# Minibinder design against an archaeal carbonic anhydrase

The starting design was a helical minibinder of 71 residues, modelled with its second and third helices lying against a mostly helical patch of an archaeal carbonic anhydrase. All structures and outcomes described here were computed, and none was measured in an experiment.

Target sequence: MSEEKKRLADGNRRFISKHGAELDKHIAGQNPFAAVLTCSDSRVPPELIFDVGIGEIFVVRDAGNIAIDPSEIGSLEYAVEHLRVPLIVVMGHTCCGALNAAENGPGDSSCVGEIVNEIRCCFGESDHLRANVRMQIAHLMERSQAISKAVKDGTLKIMGAVYHLEDGTVEFLN

Starting binder sequence: GSDDEEYAKAYREFGPDAPYYLFFRKHAIRVIRKNNFSREEGYKFLLNYQDIMGLKLSDEIIQSILDKVEQ

Here is the predicted structure of the unmutated complex.
């Protein structure tokens, strides 16, 4: 067994010891109070940052917290349409590698390069971190009628946010 | 051009925030058109969307966006 696999297996045994008695209450379904789109950066775990338990938030993550692929948008659409979450948070973070790459030049032809080029769409703004968050909020509404209709009806709020690696605070953008 | 006039109008209302308002206006029009919102639905959408984006739009500005949608 590889060292990495053993670390995961050992961690799962600790997880079961800690949370196993409460798992049954989630079998019938989930009822999160919010959906969070944030970065895949390993320093940005939303459940830990917001100090929530199992089942409390619906999480979608990718490099640069972008809303471009049908799987990402469809996951949030599912949270809105089927789980009826009243809130989506789109959260960027300081020291973002994808944002830094986009600031340093255009992406190449790789799939990572496409992420860089999507983020570069907010070029022209001096505050690229917050501009990307706002751009991805706009993209969600343009690319999902379920999300934009829920915003129109007032049953869904969307918030932009920035997680600050330096001190652990979450800045809400309104 | 009409783009220059639109920027000048936005600058009178929003000052240095004019580019941000114009970004909002552009994307809001796209959403309203793509959903085929009625004028009343578009108005409700704009009220909620401005709050999401941290803007406070006068009724005159909201009506100007809705007028543009119908063009």
């Amino acid at each position: 067994m590889s060292e990495e696999k053993k670390r995961l297996a050992d961690g799962n045994r600790r997880f079961i010891s800690k949370h196993g008695a409460e798992l049954d209450k989630h079998i019938a379904g989930q009822n999160p109070f919010a959906a969070v789109l944030t970065c895949s950066d390993s320093r940005v775990p939303p459940e830990l940052i917001f100090d929530v338990g199992i089942g409390e938030i619906f999480v979608v993550r990718d490099a640069g917290n972008i809303a471009i692929d049908p799987s990402e948008i469809g996951s949030l659409e599912y949270a809105v349409e089927h789980l009826r979450v009243p809130l989506i948070v789109v959260m960027g973070h300081t020291c973002c590698g994808a944002l830094n790459a986009a600031e340093n030049g255009p992406g190449d032809s790789s799939c990572v390069g496409e992420i860089v080029n999507e983020i570069r769409c907010c070029f022209g703004e001096s505050d690229h971190l917050r501009a990307n968050v706002r751009m991805q909020i706009a993209h969600l509404m343009e690319r999902s009628q379920a999300i934009s209709k829920a915003v129109k009806d007032g049953t869904l709020k969307i918030m932009g946010a920035v997680y600050h690696l330096e001190d652990g605070t979450v800045e809400f953008l309104n | 051009g009409s783009d220059d006039e639109e920027y000048a109008k936005a600058y009178r209302e929003f000052g240095p925030d004019a580019p941000y308002y114009l970004f909002f206006r552009k994307h809001a029009i796209r959403v309203i058109r793509k959903n085929n919102f009625s004028r009343e639905e578009g108005y409700k959408f704009l009220l909620n969307y401005q709050d999401i984006m941290g803007l406070k739009l006068s009724d005159e500005i909201i009506q100007s966006i809705l007028d543009k949608v119908e063009q």

On binder helix 2, Tyr20 packed on target Arg134 and Phe23 on target Met135 and Ala138. Binder His27, Arg30, Val31 and Lys34 gathered around target Glu142, and Asn35 hydrogen-bonded to target Ser148. Phe37, in the following loop, rested on target Lys149 and Lys152. On helix 3, Glu41 formed a salt bridge with that same Lys152, while Phe45, Tyr49 and Ile52 together covered the target's nonpolar Met141, Val151 and Ile158. Binder Asn48 hydrogen-bonded to the target backbone, and Met53 packed on target Arg134.

Each variant was made from, and compared with, the best design up to that point, called the current lead. All changes were in the binder.

Variant 1. Y20R left predicted affinity about the same, and the starting design remained the lead. Binder Tyr20 had packed on target Arg134, and the new arginine did too, although it brought two positive charges close together. Arginines can stack against each other, which may have offset the repulsion.

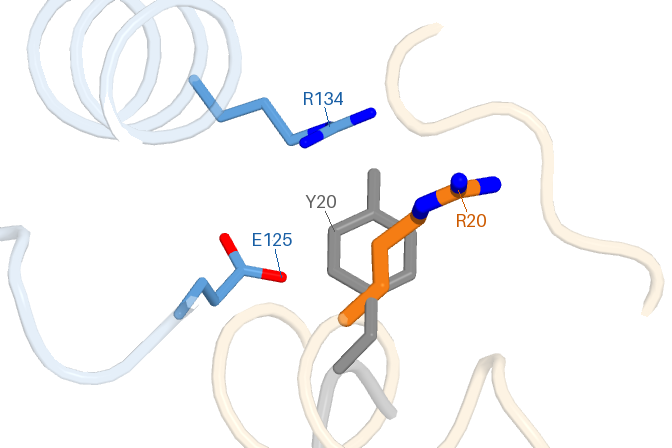
Y20R near target Glu125 and Arg134, with the old side chain in gray, the new one in orange and target residues in blue. In every panel, a dashed line is a polar contact in that particular model; the text goes by what most predictions agree on, which may be fewer bonds.

Variant 2. F45D/I52V was predicted to bind far more weakly, and no reliable pose was found. On binder helix 3, Phe45 had covered target Met141, Val151 and Lys152, while Ile52 had packed on Val151 and Ile158. Aspartate put a charge where a ring had met a largely nonpolar surface, and valine shortened the second contact. Either could have been responsible.

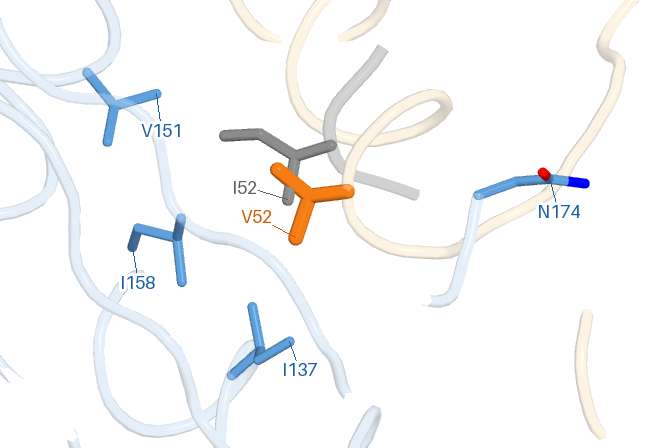
I52V with target Ile137, Val151, Ile158 and Asn174.

Variant 3. With R30H/I52Y, the modelled interface deteriorated sharply and the binder could not be placed with confidence. Binder Arg30 had formed a salt bridge with target Glu142, which a shorter, mostly neutral histidine would struggle to replace. Tyrosine may also have been too bulky for the space Ile52 filled against target Val151 and Ile158. The two effects could not be separated.

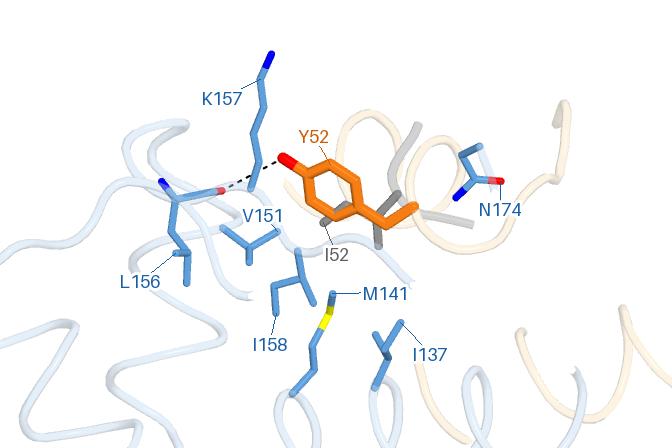
I52Y among target residues including Met141, Val151 and Ile158.

Variant 4. E41R underperformed by a wide margin in silico, leaving the binding mode uncertain. Binder Glu41, on helix 3, had both packed on target Lys152 and paired with its charge. This single change turned an attraction into a likely repulsion, suggesting that the salt bridge helped hold the binder in position.

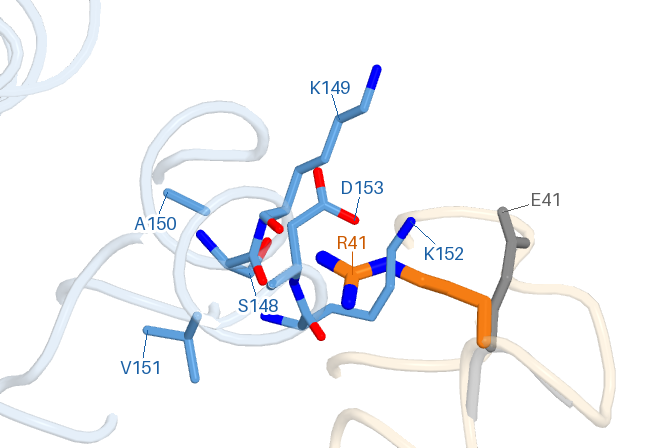
E41R overlaid on the lead's pose, beside target residues Ser148 through Asp153.

Variant 5. Predicted affinity was much lower for E41M/Y49H, which had no dependable pose. Methionine at binder position 41 could in principle still pack on target Lys152, but could not form the salt bridge. Histidine offered a smaller, more polar ring than Tyr49, which had rested on target Met141. Both losses were plausible causes.

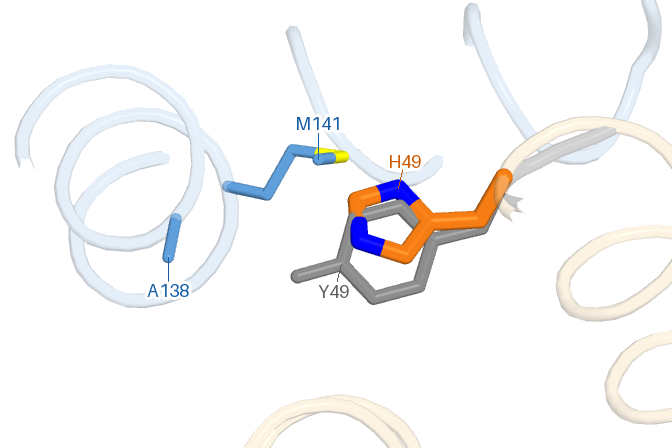
Y49H overlaid on the lead's pose, near target Ala138 and Met141.

Variant 6. V31I/E41K was predicted to bind much more weakly, with no well-defined placement on the target. Binder Val31 had packed on target Met141 and Glu142, and isoleucine added one carbon there. Lysine at position 41 reversed the charge facing target Lys152. A similar reversal had been enough in variant 4, so little could be concluded about isoleucine.

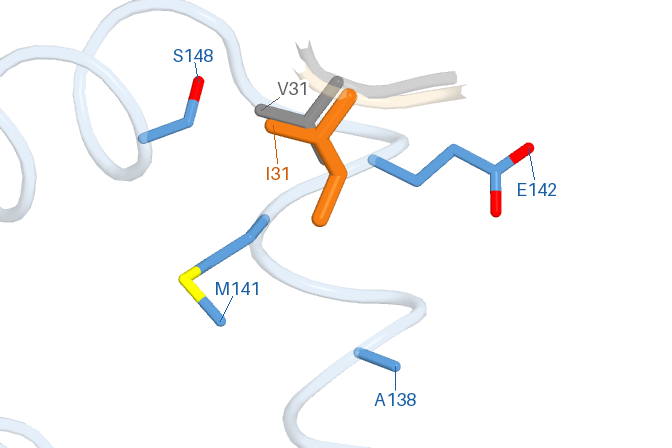
V31I with target Ala138, Met141, Glu142 and Ser148.

Variant 7. E41D performed about as well as the current lead in silico and was not carried forward. Binder Asp41 kept both the packing on target Lys152 and the salt bridge, despite being one carbon shorter than glutamate. Set beside E41R, this suggested that negative charge mattered more than exact length, perhaps because the flexible lysine could adjust.

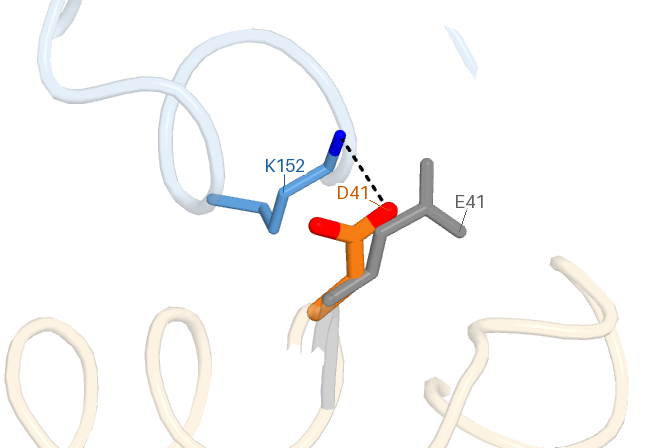
E41D facing target Lys152.

Variant 8. The modelled interface deteriorated greatly with K44A/I52L, and the pose became unreliable. Binder Lys44 had only grazed target Lys152 and Asp153, so alanine removed little direct contact. Ile52 had sat against target Val151 and Ile158, where leucine offered the same size in a different shape. This pair alone could not show which change mattered.

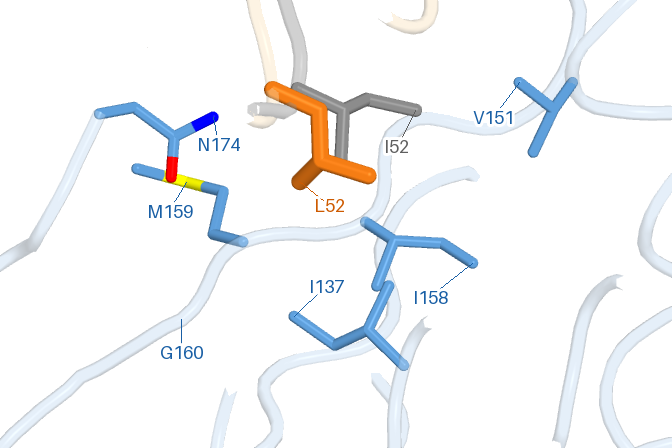
I52L with target residues including Ile137, Val151 and Ile158.

Variant 9. E41Q/Y49D had far lower predicted affinity and did not settle into a trustworthy pose. Glutamine kept the shape of binder Glu41 but lacked the charge that paired with target Lys152. Aspartate replaced the Tyr49 ring with a short, charged group poorly suited to target Met141. Neither change was isolated.

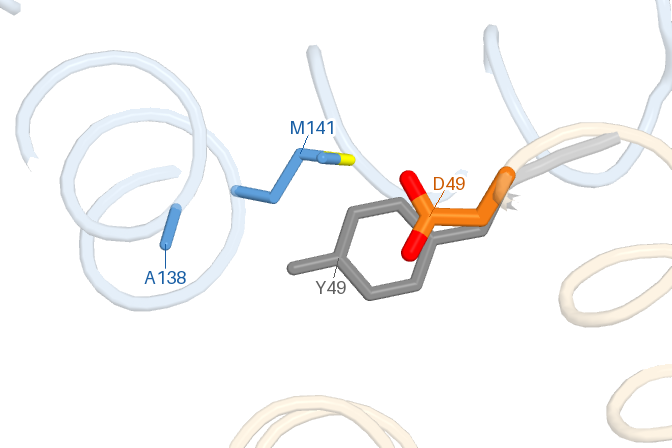
Y49D overlaid on the lead's pose, near target Ala138 and Met141.

Variant 10. I52L by itself underperformed severely in silico, with no convincing docked arrangement. Binder Ile52 had packed on target Val151 and Ile158, and leucine, though similarly hydrophobic, branches one carbon farther from the backbone. The site therefore seemed to depend on shape as well as nonpolar character. This change was also sufficient to account for variant 8.

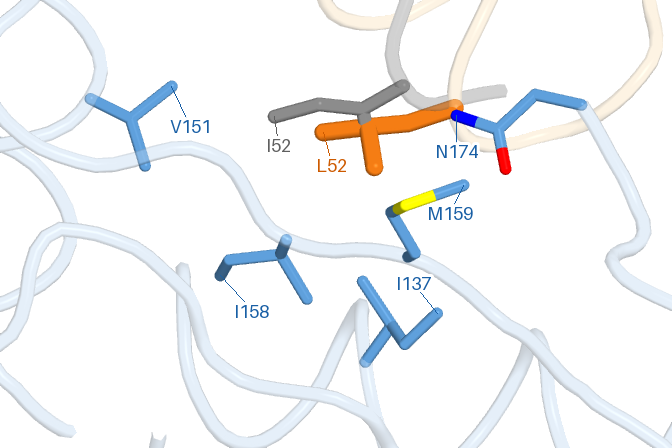
I52L with target Ile137, Val151, Ile158, Met159 and Asn174.

Variant 11. H27N was predicted to bind more tightly and became the current lead. On binder helix 2, His27 had packed on target Ala138 and hydrogen-bonded to Glu142. Asparagine kept both contacts and added a hydrogen bond to the backbone of Ala138. Its compact amide apparently could reach both partners at once, a likely source of the gain.

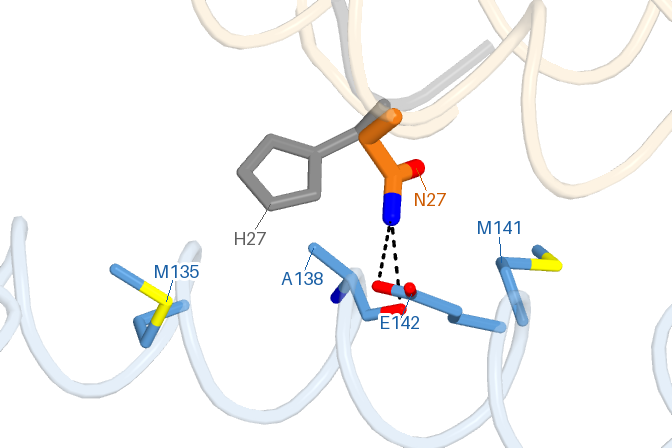
H27N with target Met135, Ala138, Met141 and Glu142.

Variant 12. N27L/R30G sharply lowered predicted affinity, and the binder's position could no longer be assigned. Leucine could not make the hydrogen bonds that binder Asn27 had made to target Ala138 and Glu142. Glycine removed the Arg30 salt bridge to Glu142 and may also have loosened the helix. That target glutamate thus lost two polar partners together.

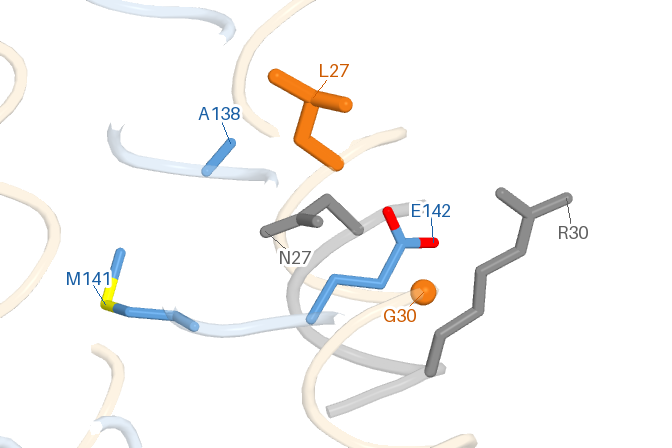
N27L and R30G with target Ala138, Met141 and Glu142.

Variant 13. Y20F/N27H underperformed the current lead in silico. Binder Phe20 still packed on target Arg134, as tyrosine had. His27 packed on target Ala138 and Glu142 and kept the hydrogen bond to Glu142, but lost the one to the Ala138 backbone. Binder Met53 gained a contact with Ala138. The result fitted the preference for asparagine in variant 11, although Y20F may have contributed.

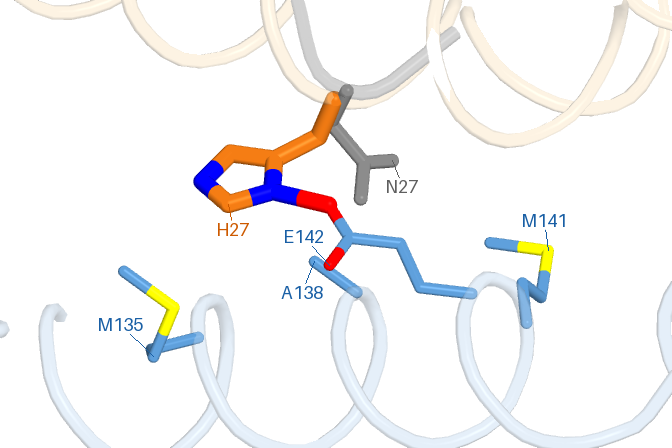
N27H with target Met135, Ala138, Met141 and Glu142.

Variant 14. Under E41Y, the modelled interface deteriorated drastically and no credible pose remained. Binder Glu41 had supplied a negative partner for target Lys152, whereas tyrosine was neutral and bulkier. An aromatic ring can pack against lysine, but here that appeared to be no substitute for the salt bridge.

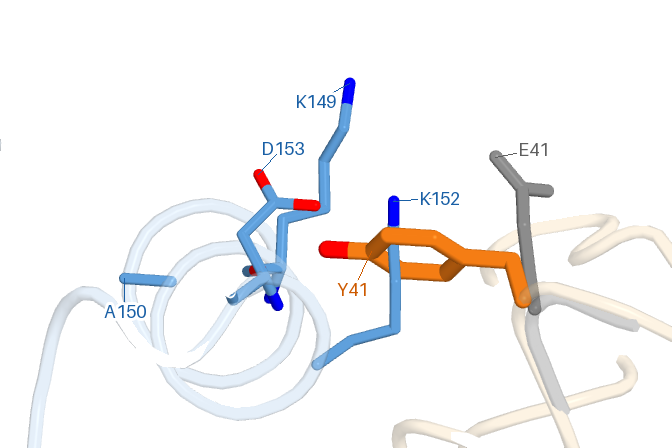
E41Y overlaid on the lead's pose, near target Lys149, Ala150, Lys152 and Asp153.

Variant 15. F37I was predicted to bind far more weakly, and its placement was uncertain. Binder Phe37, in the loop between helices 2 and 3, had packed on target Lys149 and Lys152. A flat ring can lie along the carbon chains of lysines and interact favorably with their charges. The smaller, branched isoleucine probably could not do the same, and it may also have altered the loop.

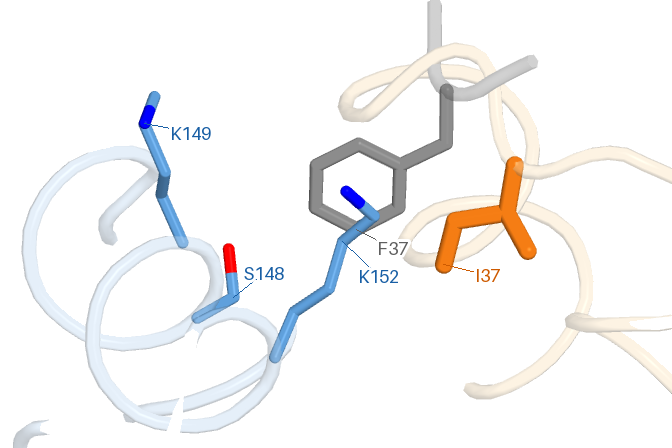
F37I with target Ser148, Lys149 and Lys152.

Variant 16. Predicted affinity was higher with K26D/I61T, which became the current lead and retained H27N. Neither binder position 26, on helix 2, nor position 61, on helix 4, touched the target consistently before or after. The contacts therefore did not explain the gain. An effect on the binder's fold or overall charge was possible, and neither change could be credited alone.

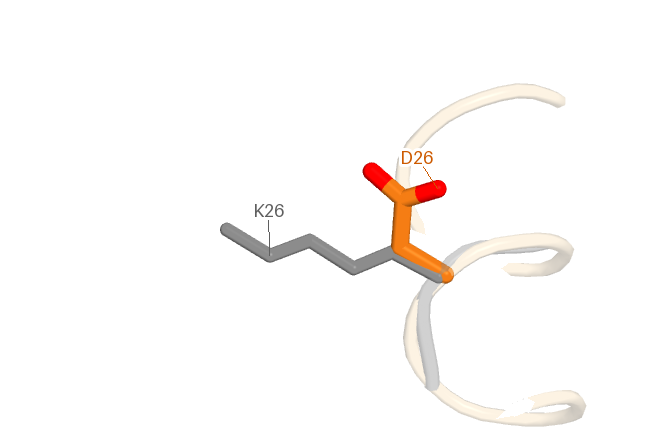
K26D, with no target residue close enough to be drawn.

Variant 17. R30E/K34M greatly underperformed the current lead in silico. Binder Glu30 still packed on target Glu142, but the salt bridge made by Arg30 gave way to two neighboring negative charges. Met34 packed on Glu142, whereas Lys34 had only brushed Glu142 and Gln145 in this lead. Elsewhere, binder Asn27 lost its hydrogen bond to Glu142 and Lys44 lost its packing on target Asp153. Charge repulsion seemed the likeliest cause, though it was not tested separately.

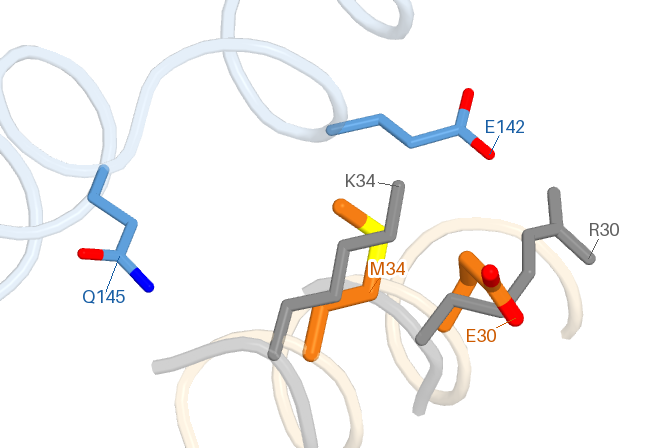
R30E and K34M with target Glu142 and Gln145.

Variant 18. N27F/I52M gave much lower predicted affinity and no pose that could be trusted. Phenylalanine put a large ring, unable to make the same hydrogen bonds, where binder Asn27 had engaged target Ala138 and Glu142. Methionine replaced the branched Ile52 with a longer, flexible chain against target Val151 and Ile158. Either mismatch might have sufficed.

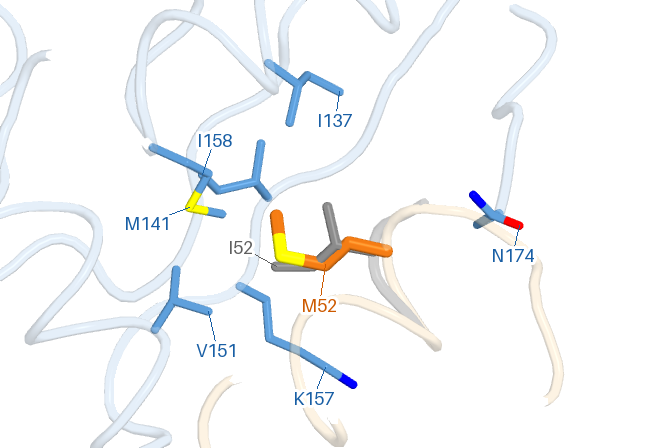
I52M overlaid on the lead's pose, with target residues including Met141, Val151 and Ile158.

The best design overall was variant 16, carrying K26D/H27N/I61T. It was predicted to bind far more tightly than the starting design, and its interface was modelled with confidence.

Final binder sequence: GSDDEEYAKAYREFGPDAPYYLFFRDNAIRVIRKNNFSREEGYKFLLNYQDIMGLKLSDETIQSILDKVEQ

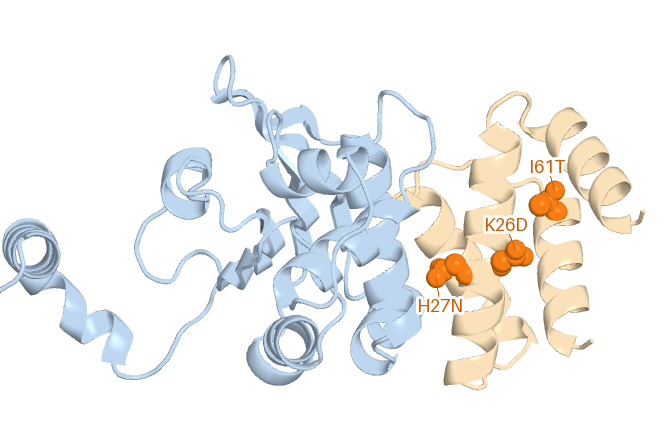
The whole final complex, with the target in pale blue, the binder in pale orange and the side chains that differ from the start as orange spheres.

Against this target, the predictions favored a closely fitted nonpolar center flanked by complementary charges. Target Val151 and Ile158 were best served by isoleucine at binder position 52, where even leucine was strongly disfavored. Binder Phe45 and Tyr49 covered target Met141, and variants that made them polar fared poorly, although always alongside another change. Target Lys152 called for an acid at binder position 41, either glutamate or aspartate, and for the ring of Phe37, which also met target Lys149.

Around target Ala138 and Glu142, the predictions favored a small hydrogen-bonding amide at binder position 27 and appeared to favor keeping Arg30, which was only ever replaced in pairs. Position 20 tolerated arginine as well as tyrosine, and Asp26 with Thr61 helped as a pair away from the interface. The choices to avoid, by these predictions, were a neutral or positive residue at 41, a reshaped side chain at 52, a loss of the ring at 37 and, less certainly, a nonpolar residue at 27 or an acid facing target Glu142.